The target was an NlpC/P60 domain-containing protein from Maritalea.

Target sequence: MTTSESVIACAKSWLGTPYLHQAAAKDIGCDCLGLILGVGRELGVALPRTVPAYSANWRDPHSGGELERMADRYLIRQAPGKAHPGDILLFRMRRDLPAKHCAILIAPTQMIHAQEGVGTIQLTFDTPWQRRLVARYNFPN

Starting antibody Fv, with each chain numbered sequentially: VH: QVQLVETGGGLVQPGGSLRLSCEASEILISDYAMTWVRQAPGKGLEWVSLILRFGIIVLSDSLKGRFTVSRDNSKNTMNLEMNSLRAGDTAVYYCARSPVSQLGALDVWGQGTTVTVSS VL: AIQLTQSPSSLSASVGDRVTITCQATHDTMGNLNWYQQKPGKAPKLLIYDSSQLHTGVPSRFSGSGFGTTFTFTISSLQPEDIATYFCHQLYDYRGIFGPGTKVEIK

Here is the predicted structure of the unmutated complex.
Amino acid sequence: MTTSESVIACAKSWLGTPYLHQAAAKDIGCDCLGLILGVGRELGVALPRTVPAYSANWRDPHSGGELERMADRYLIRQAPGKAHPGDILLFRMRRDLPAKHCAILIAPTQMIHAQEGVGTIQLTFDTPWQRRLVARYNFPN
Amino acid sequence: QVQLVETGGGLVQPGGSLRLSCEASEILISDYAMTWVRQAPGKGLEWVSLILRFGIIVLSDSLKGRFTVSRDNSKNTMNLEMNSLRAGDTAVYYCARSPVSQLGALDVWGQGTTVTVSS
Amino acid sequence: AIQLTQSPSSLSASVGDRVTITCQATHDTMGNLNWYQQKPGKAPKLLIYDSSQLHTGVPSRFSGSGFGTTFTFTISSLQPEDIATYFCHQLYDYRGIFGPGTKVEIK
């Protein structure tokens, strides 16, 4: 069941999972995409079985657009507008680079993401993050 | 109320050893990331080590080989074994907890235990 | 390795003054920065996490901001009980680092 409530509850259960690039294993390791894949799998969403290869380097143009293309393929893109709890948020960390970061909104100004060197944490979805937002998605039913 | 209590501090000669313990009340320390921090007299805070809730240990590079960190779940304690002590190890030693939601923050601290290394 | 600096190293201000402390990081860790208060003879106490979030029970005169490498801590109206040393702190690569601290005194 992919209700906003179920997405939020599942995302919270991933808090404390260490950061591991190209991983999606709860409590063991995940990256930002791996968190989305792991939550979606727990909720029964048809998603890729493994985290695909992509560069975590914010400045690397060679893997540009892969996250957004995958999100468009497997998730439901939302119309432009205000973010709602349960949304999957896609970010571009710099204007001239492709989107390479993602998070799950769990409250109007609170989100969960997996951050390199820190792990899976809850943080504020405030002005710096809002300025970097590229797109919002939902898990399909 | 969650409390952390450090014990085992004292006066020791250079080259000696001490074992510090951090005992938690009202929580299981195995559910949290736990940290040792020290503070020399009149100085700032210095991070010593981290144990992640699933057992991964990260220790300050300058203390590897002399200090060992462990967790005893049956006693609900985190321990710091200090060997080959030097004057520069004189400090108050604190244990601290990170909340599950914020691994980078230390939201509960003990009162500290004092280690004095003096000839 | 990540390093944190703080400025000023100490300051003296009157009750009611606005006080600002800056923390600089050598690595961009987004908004992952914490602030602690330590009164003489006491353990540190978490005031602010994730650069701007007040920890439970912390008075609203304390605030923080910043993203990337530059972070600011503010006491909007200094009170006598705010005499303390203030530390910034980050976790990076599972290693903690503290700033050197800023001592705040009353004139």

All structures and effects on binding described here were computed, and none was measured.

Trial 1 made VL Q53S+Y94I in the starting design, and predicted binding was much weaker. VL Q53, in CDR-L2, had rested against target T124 and hydrogen-bonded to it. VL Y94, in CDR-L3, had packed against target V118 and bonded to the backbones of Y19 and G117. Serine has less reach than glutamine, and isoleucine lacks tyrosine's ring and hydroxyl, so either mutation could have been costly. The variant could not be placed reliably on the target, and the starting design remained the current lead.

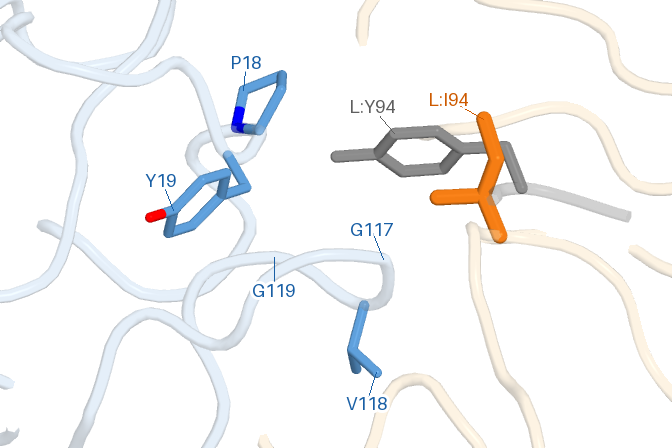
VL Y94I near target Y19, G117 and V118, with the old side chain in gray, the new one in orange and target residues in blue. In every panel, a dashed line is a polar contact in that particular model; the text follows the consensus of the predictions, so the two can differ.

Trial 2, VH F54N+I57T+S101I, gave a poorer predicted binder and was set aside. In CDR-H2, F54 had lain against target D27, while I57 had no lasting contact. In CDR-H3, S101 had touched target L15 and paired its backbone with that of Q122. With no dependable model of the new complex, the loss could not be assigned to any one mutation.

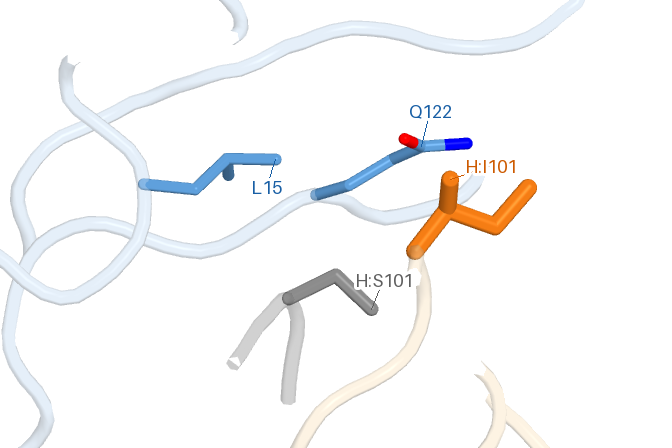
VH S101I beside target L15 and Q122.

In trial 3, VL D50E+L91A was predicted to weaken binding greatly and was dropped. VL D50, in CDR-L2, had packed against target L123 and hydrogen-bonded to the backbone of T124, whereas VL L91, in CDR-L3, had only grazed target G117 and V118. The variant's position was uncertain, but glutamate's extra methylene may have spoiled the bond's geometry, or alanine may have left a gap.

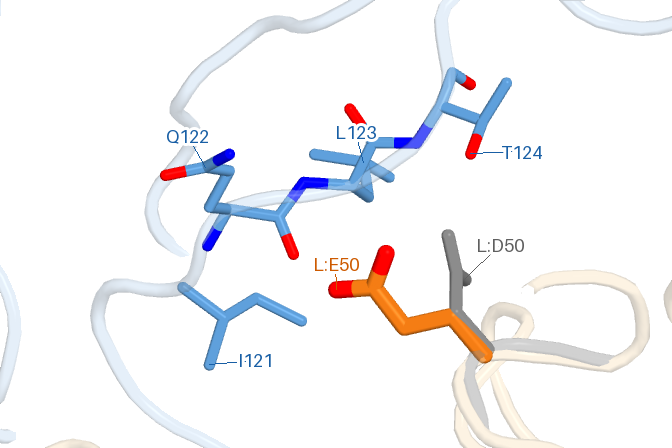
VL D50E, overlaid on the earlier design's pose, near target L123 and T124.

Trial 4 combined VH R53N with VL Q53Y, and the result was expected to be a much weaker binder. Asparagine removed the CDR-H2 charge that had formed a salt bridge with target D27, and tyrosine put a bulky ring where glutamine had bonded to target T124. Either could have mattered, but no trustworthy pose emerged. Neither mutation was kept.

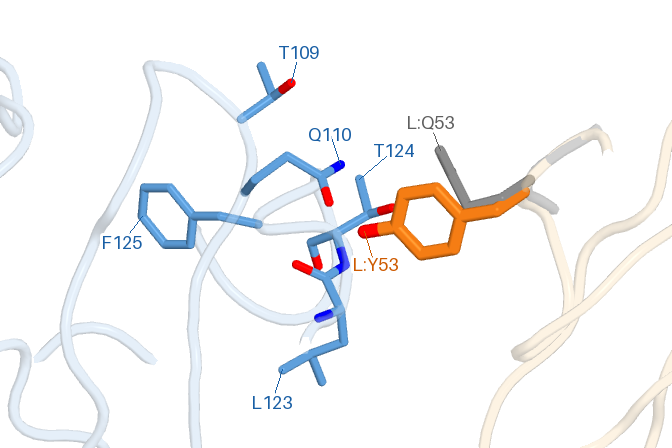
VL Q53Y, superimposed on the earlier design's pose, near target Q110, T124 and F125.

Trial 5 introduced VL G31S alone, and predicted binding was stronger. The glycine, in CDR-L1, had made no persistent contact, whereas serine formed a hydrogen bond with target W129. A small polar side chain apparently added an interaction without crowding its neighbors. This variant became the current lead.

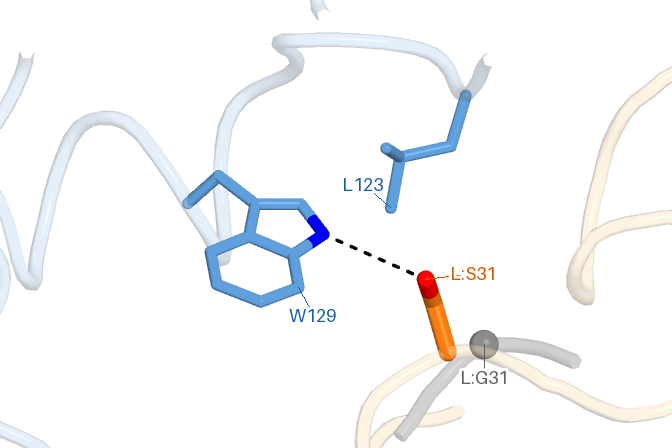
VL G31S beside target L123 and W129.

Trial 6, VH S101T with VL M30Q+L91Y, produced a far poorer predicted binder and was discarded. In the current lead, VL M30 of CDR-L1 nestled among target M93, H101, H113, Q115 and W129. VL L91 lay against target V118, and VH S101 kept its backbone bond to target Q122. Polar glutamine may have suited the methionine's niche badly, and tyrosine may have been too large at VL 91, though the complex was too uncertain to confirm either idea.

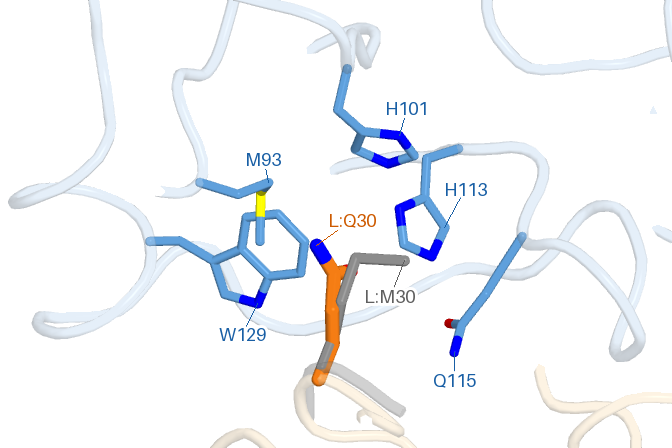
VL M30Q, laid onto the earlier design's pose, among target M93, H101, H113, Q115 and W129.

In trial 7, VH L103P with VL D93G was predicted to strengthen binding. In CDR-H3, leucine's contact with target V118 gave way to proline's with I121. In CDR-L3, glycine preserved the main-chain bond to target G117, which needed no side chain. Elsewhere, VH F54 gained a contact with target G16, and VH I56 one with target P18. Proline restricts a backbone and glycine frees it, so the loops may have settled differently, but their contributions were not separated. Both mutations entered the current lead.

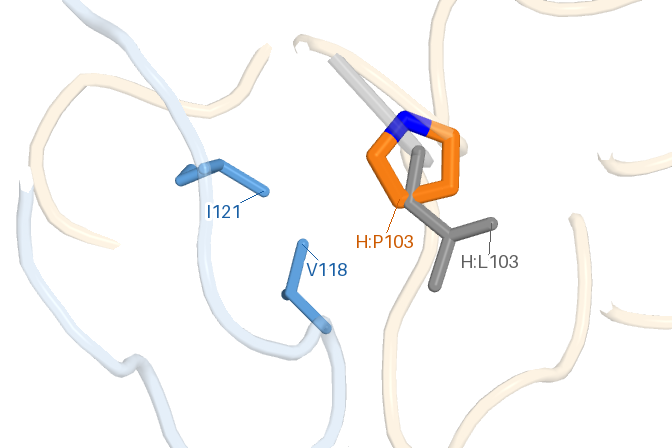
VH L103P near target V118 and I121.

Trial 8 paired VH F54L with VL L91Y, and predicted binding was far weaker. VH F54 had covered target G16 and D27, and VL L91 had touched target V118. The variant had no reliable pose and was not retained. Both trials containing VL L91Y had now suffered large losses, suggesting that the ring fitted poorly, although it was never tested alone.

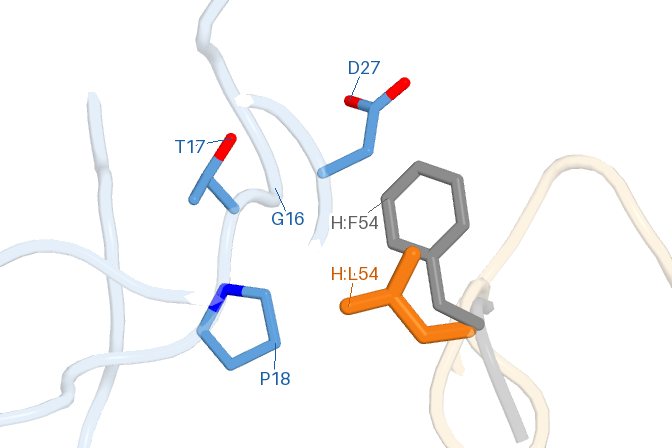
VH F54L, overlaid on the earlier design's pose, near target G16, P18 and D27.

Trial 9, VH V100S+Q102N, yielded a better predicted binder. Within CDR-H3, the shorter N102 kept the hydrogen bond to the backbone of target Q122 and added packing against I121. VH S100 gave up valine's contact with target L15, and VL Q53 lost its bond to target T124. A closer fit by asparagine may have outweighed those losses, but the two mutations were only tested together. The pair was carried into the current lead.

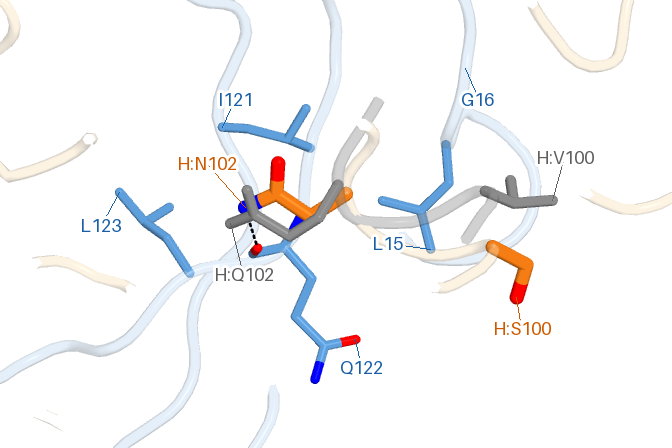
VH V100S+Q102N near target L15, I121 and Q122.

Trial 10 made VH F54N+S101I with VL H55E, and predicted binding was essentially unchanged. VH I101 kept the backbone bond to target Q122 and also packed against that residue, while VL Q53 gained a bond to target D126. However, VH N54 lost the ring's contacts with target G16 and D27, and VH I56 left target P18. Neither residue at VL 55, in CDR-L2, steadily engaged the target. Gains and losses may have cancelled, and the current lead stood.

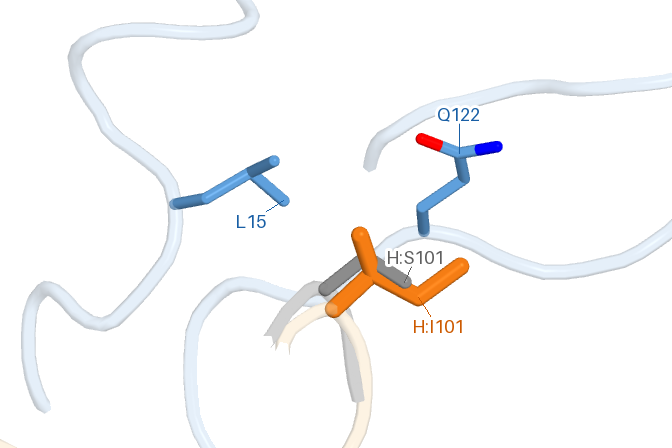
VH S101I next to target L15 and Q122.

In trial 11, VH F54Y+N102Q with VL M30F was predicted to weaken binding sharply. VH Y54 added a hydrogen bond to target D27, but VH Q102 lost the packing against target I121. VL F30 reached target W58 and lost H101, while the bonds from VL S31 to target W129 and from VL S52 to target D126 disappeared. The rigid ring may have disturbed a region that flexible methionine fitted well, though it was not the only suspect. The variant was rejected.

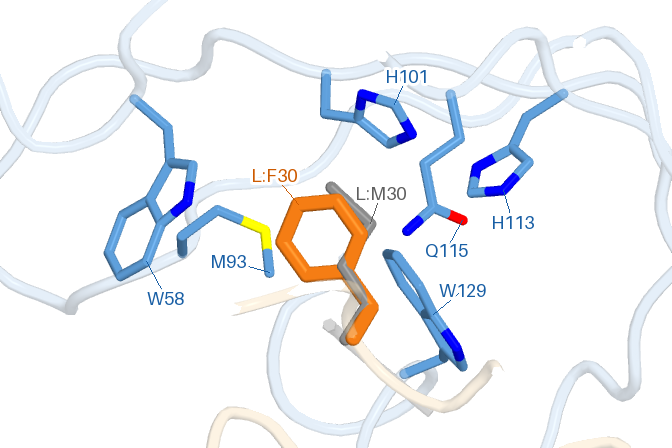
VL M30F among target W58, M93, H101, Q115 and W129.

Trial 12 tested VL S31F, which gave a much poorer predicted binder and was not adopted. Phenylalanine replaced the hydrogen bond to target W129 with packing against P128 and W129. VL F67 and Y92 also gained contacts, with target W58 and E116 respectively. Yet VH N102 lost its bond to the backbone of target Q122, and VL D50 lost its hold on target L123 and T124. The extra bulk probably shifted the antibody, so that new packing came at the expense of more valuable interactions.

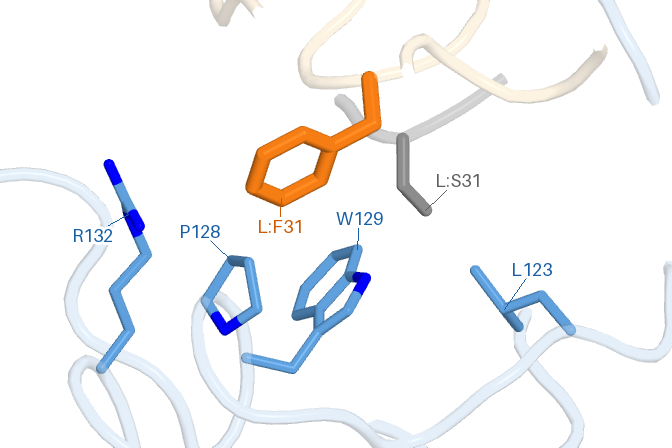
VL S31F near target L123, P128, W129 and R132.

After trial 13, VH S101L+N102A with VL Y92L, predicted binding was weaker. VH L101 merely brushed target L15 and G16, and VH A102 still touched target I121, but both positions lost their bonds to the backbone of Q122. VL 92, in CDR-L3, stayed at the margin of the interface. VH F54 lost target G16, although VH R53 regained its salt bridge to target D27 and VL Y94 reached target P18. The broken backbone bonds were a plausible cause, and the current lead was unchanged.

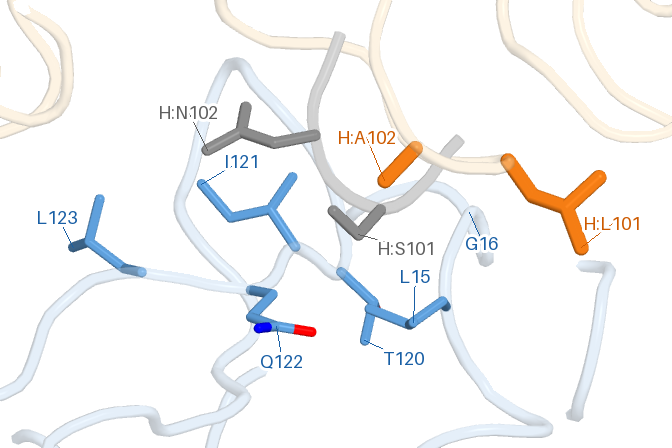
VH S101L+N102A near target L15, G16, I121 and Q122.

Trial 14 combined VH S101I+G104S with VL N32V, and the variant was expected to be a stronger binder. VH I101 packed against target L15 and Q122 while preserving the backbone bond. VH S104, like the glycine before it in CDR-H3, made no stable contact. VL V32, in CDR-L1, lightly touched target Q115, I121 and L123, and neighboring VL S31 gained packing against target W129. Added nonpolar contact around intact hydrogen bonds may explain the gain, though no mutation could be credited alone. All three were kept.

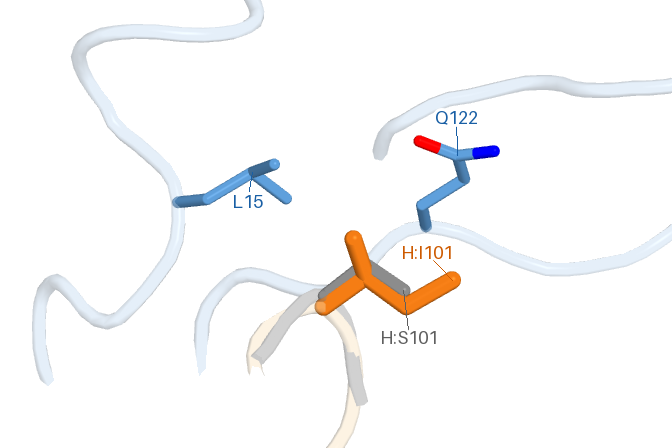
VH S101I alongside target L15 and Q122.

The design from trial 14 was the best overall and a far better predicted binder than the start, with a confidently modelled interface. It carried VH V100S+S101I+Q102N+L103P+G104S and VL G31S+N32V+D93G.

Final sequences: VH: QVQLVETGGGLVQPGGSLRLSCEASEILISDYAMTWVRQAPGKGLEWVSLILRFGIIVLSDSLKGRFTVSRDNSKNTMNLEMNSLRAGDTAVYYCARSPSINPSALDVWGQGTTVTVSS VL: AIQLTQSPSSLSASVGDRVTITCQATHDTMSVLNWYQQKPGKAPKLLIYDSSQLHTGVPSRFSGSGFGTTFTFTISSLQPEDIATYFCHQLYGYRGIFGPGTKVEIK

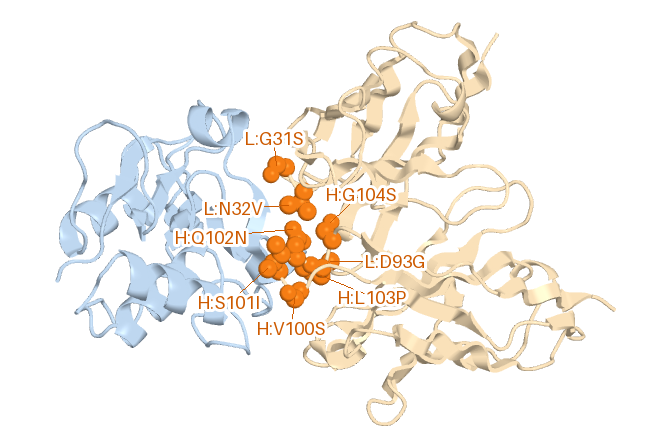
The whole final complex, with the target in pale blue, the binder in pale orange and side chains that differ from the start as orange spheres.

The predictions favored a binder that followed the target's backbone from G117 to T124, with hydrogen bonds from VL G93 and Y94 to G117, VH I101 to Q122, and VL D50 to T124. Along that stretch, they favored isoleucine, asparagine and proline at VH 101 to 103, mostly judged in combination with other changes, and VL L91 and Y94 against target V118. Around target W129, the preferred arrangement was a flexible methionine at VL 30 and a small hydrogen-bonding serine at VL 31, beside the framework ring of VL F67, which was never varied. Polar VL S52 and Q53 met target D126 and T124, and VH F54 covered target G16.

The clearest thing to avoid was a bulky ring at VL 31. Combined mutations also cast doubt on tyrosine at VL 91, on replacing VL M30, D50, Q53 or Y94, and on any change that gained packing by sacrificing bonds to the target's backbone.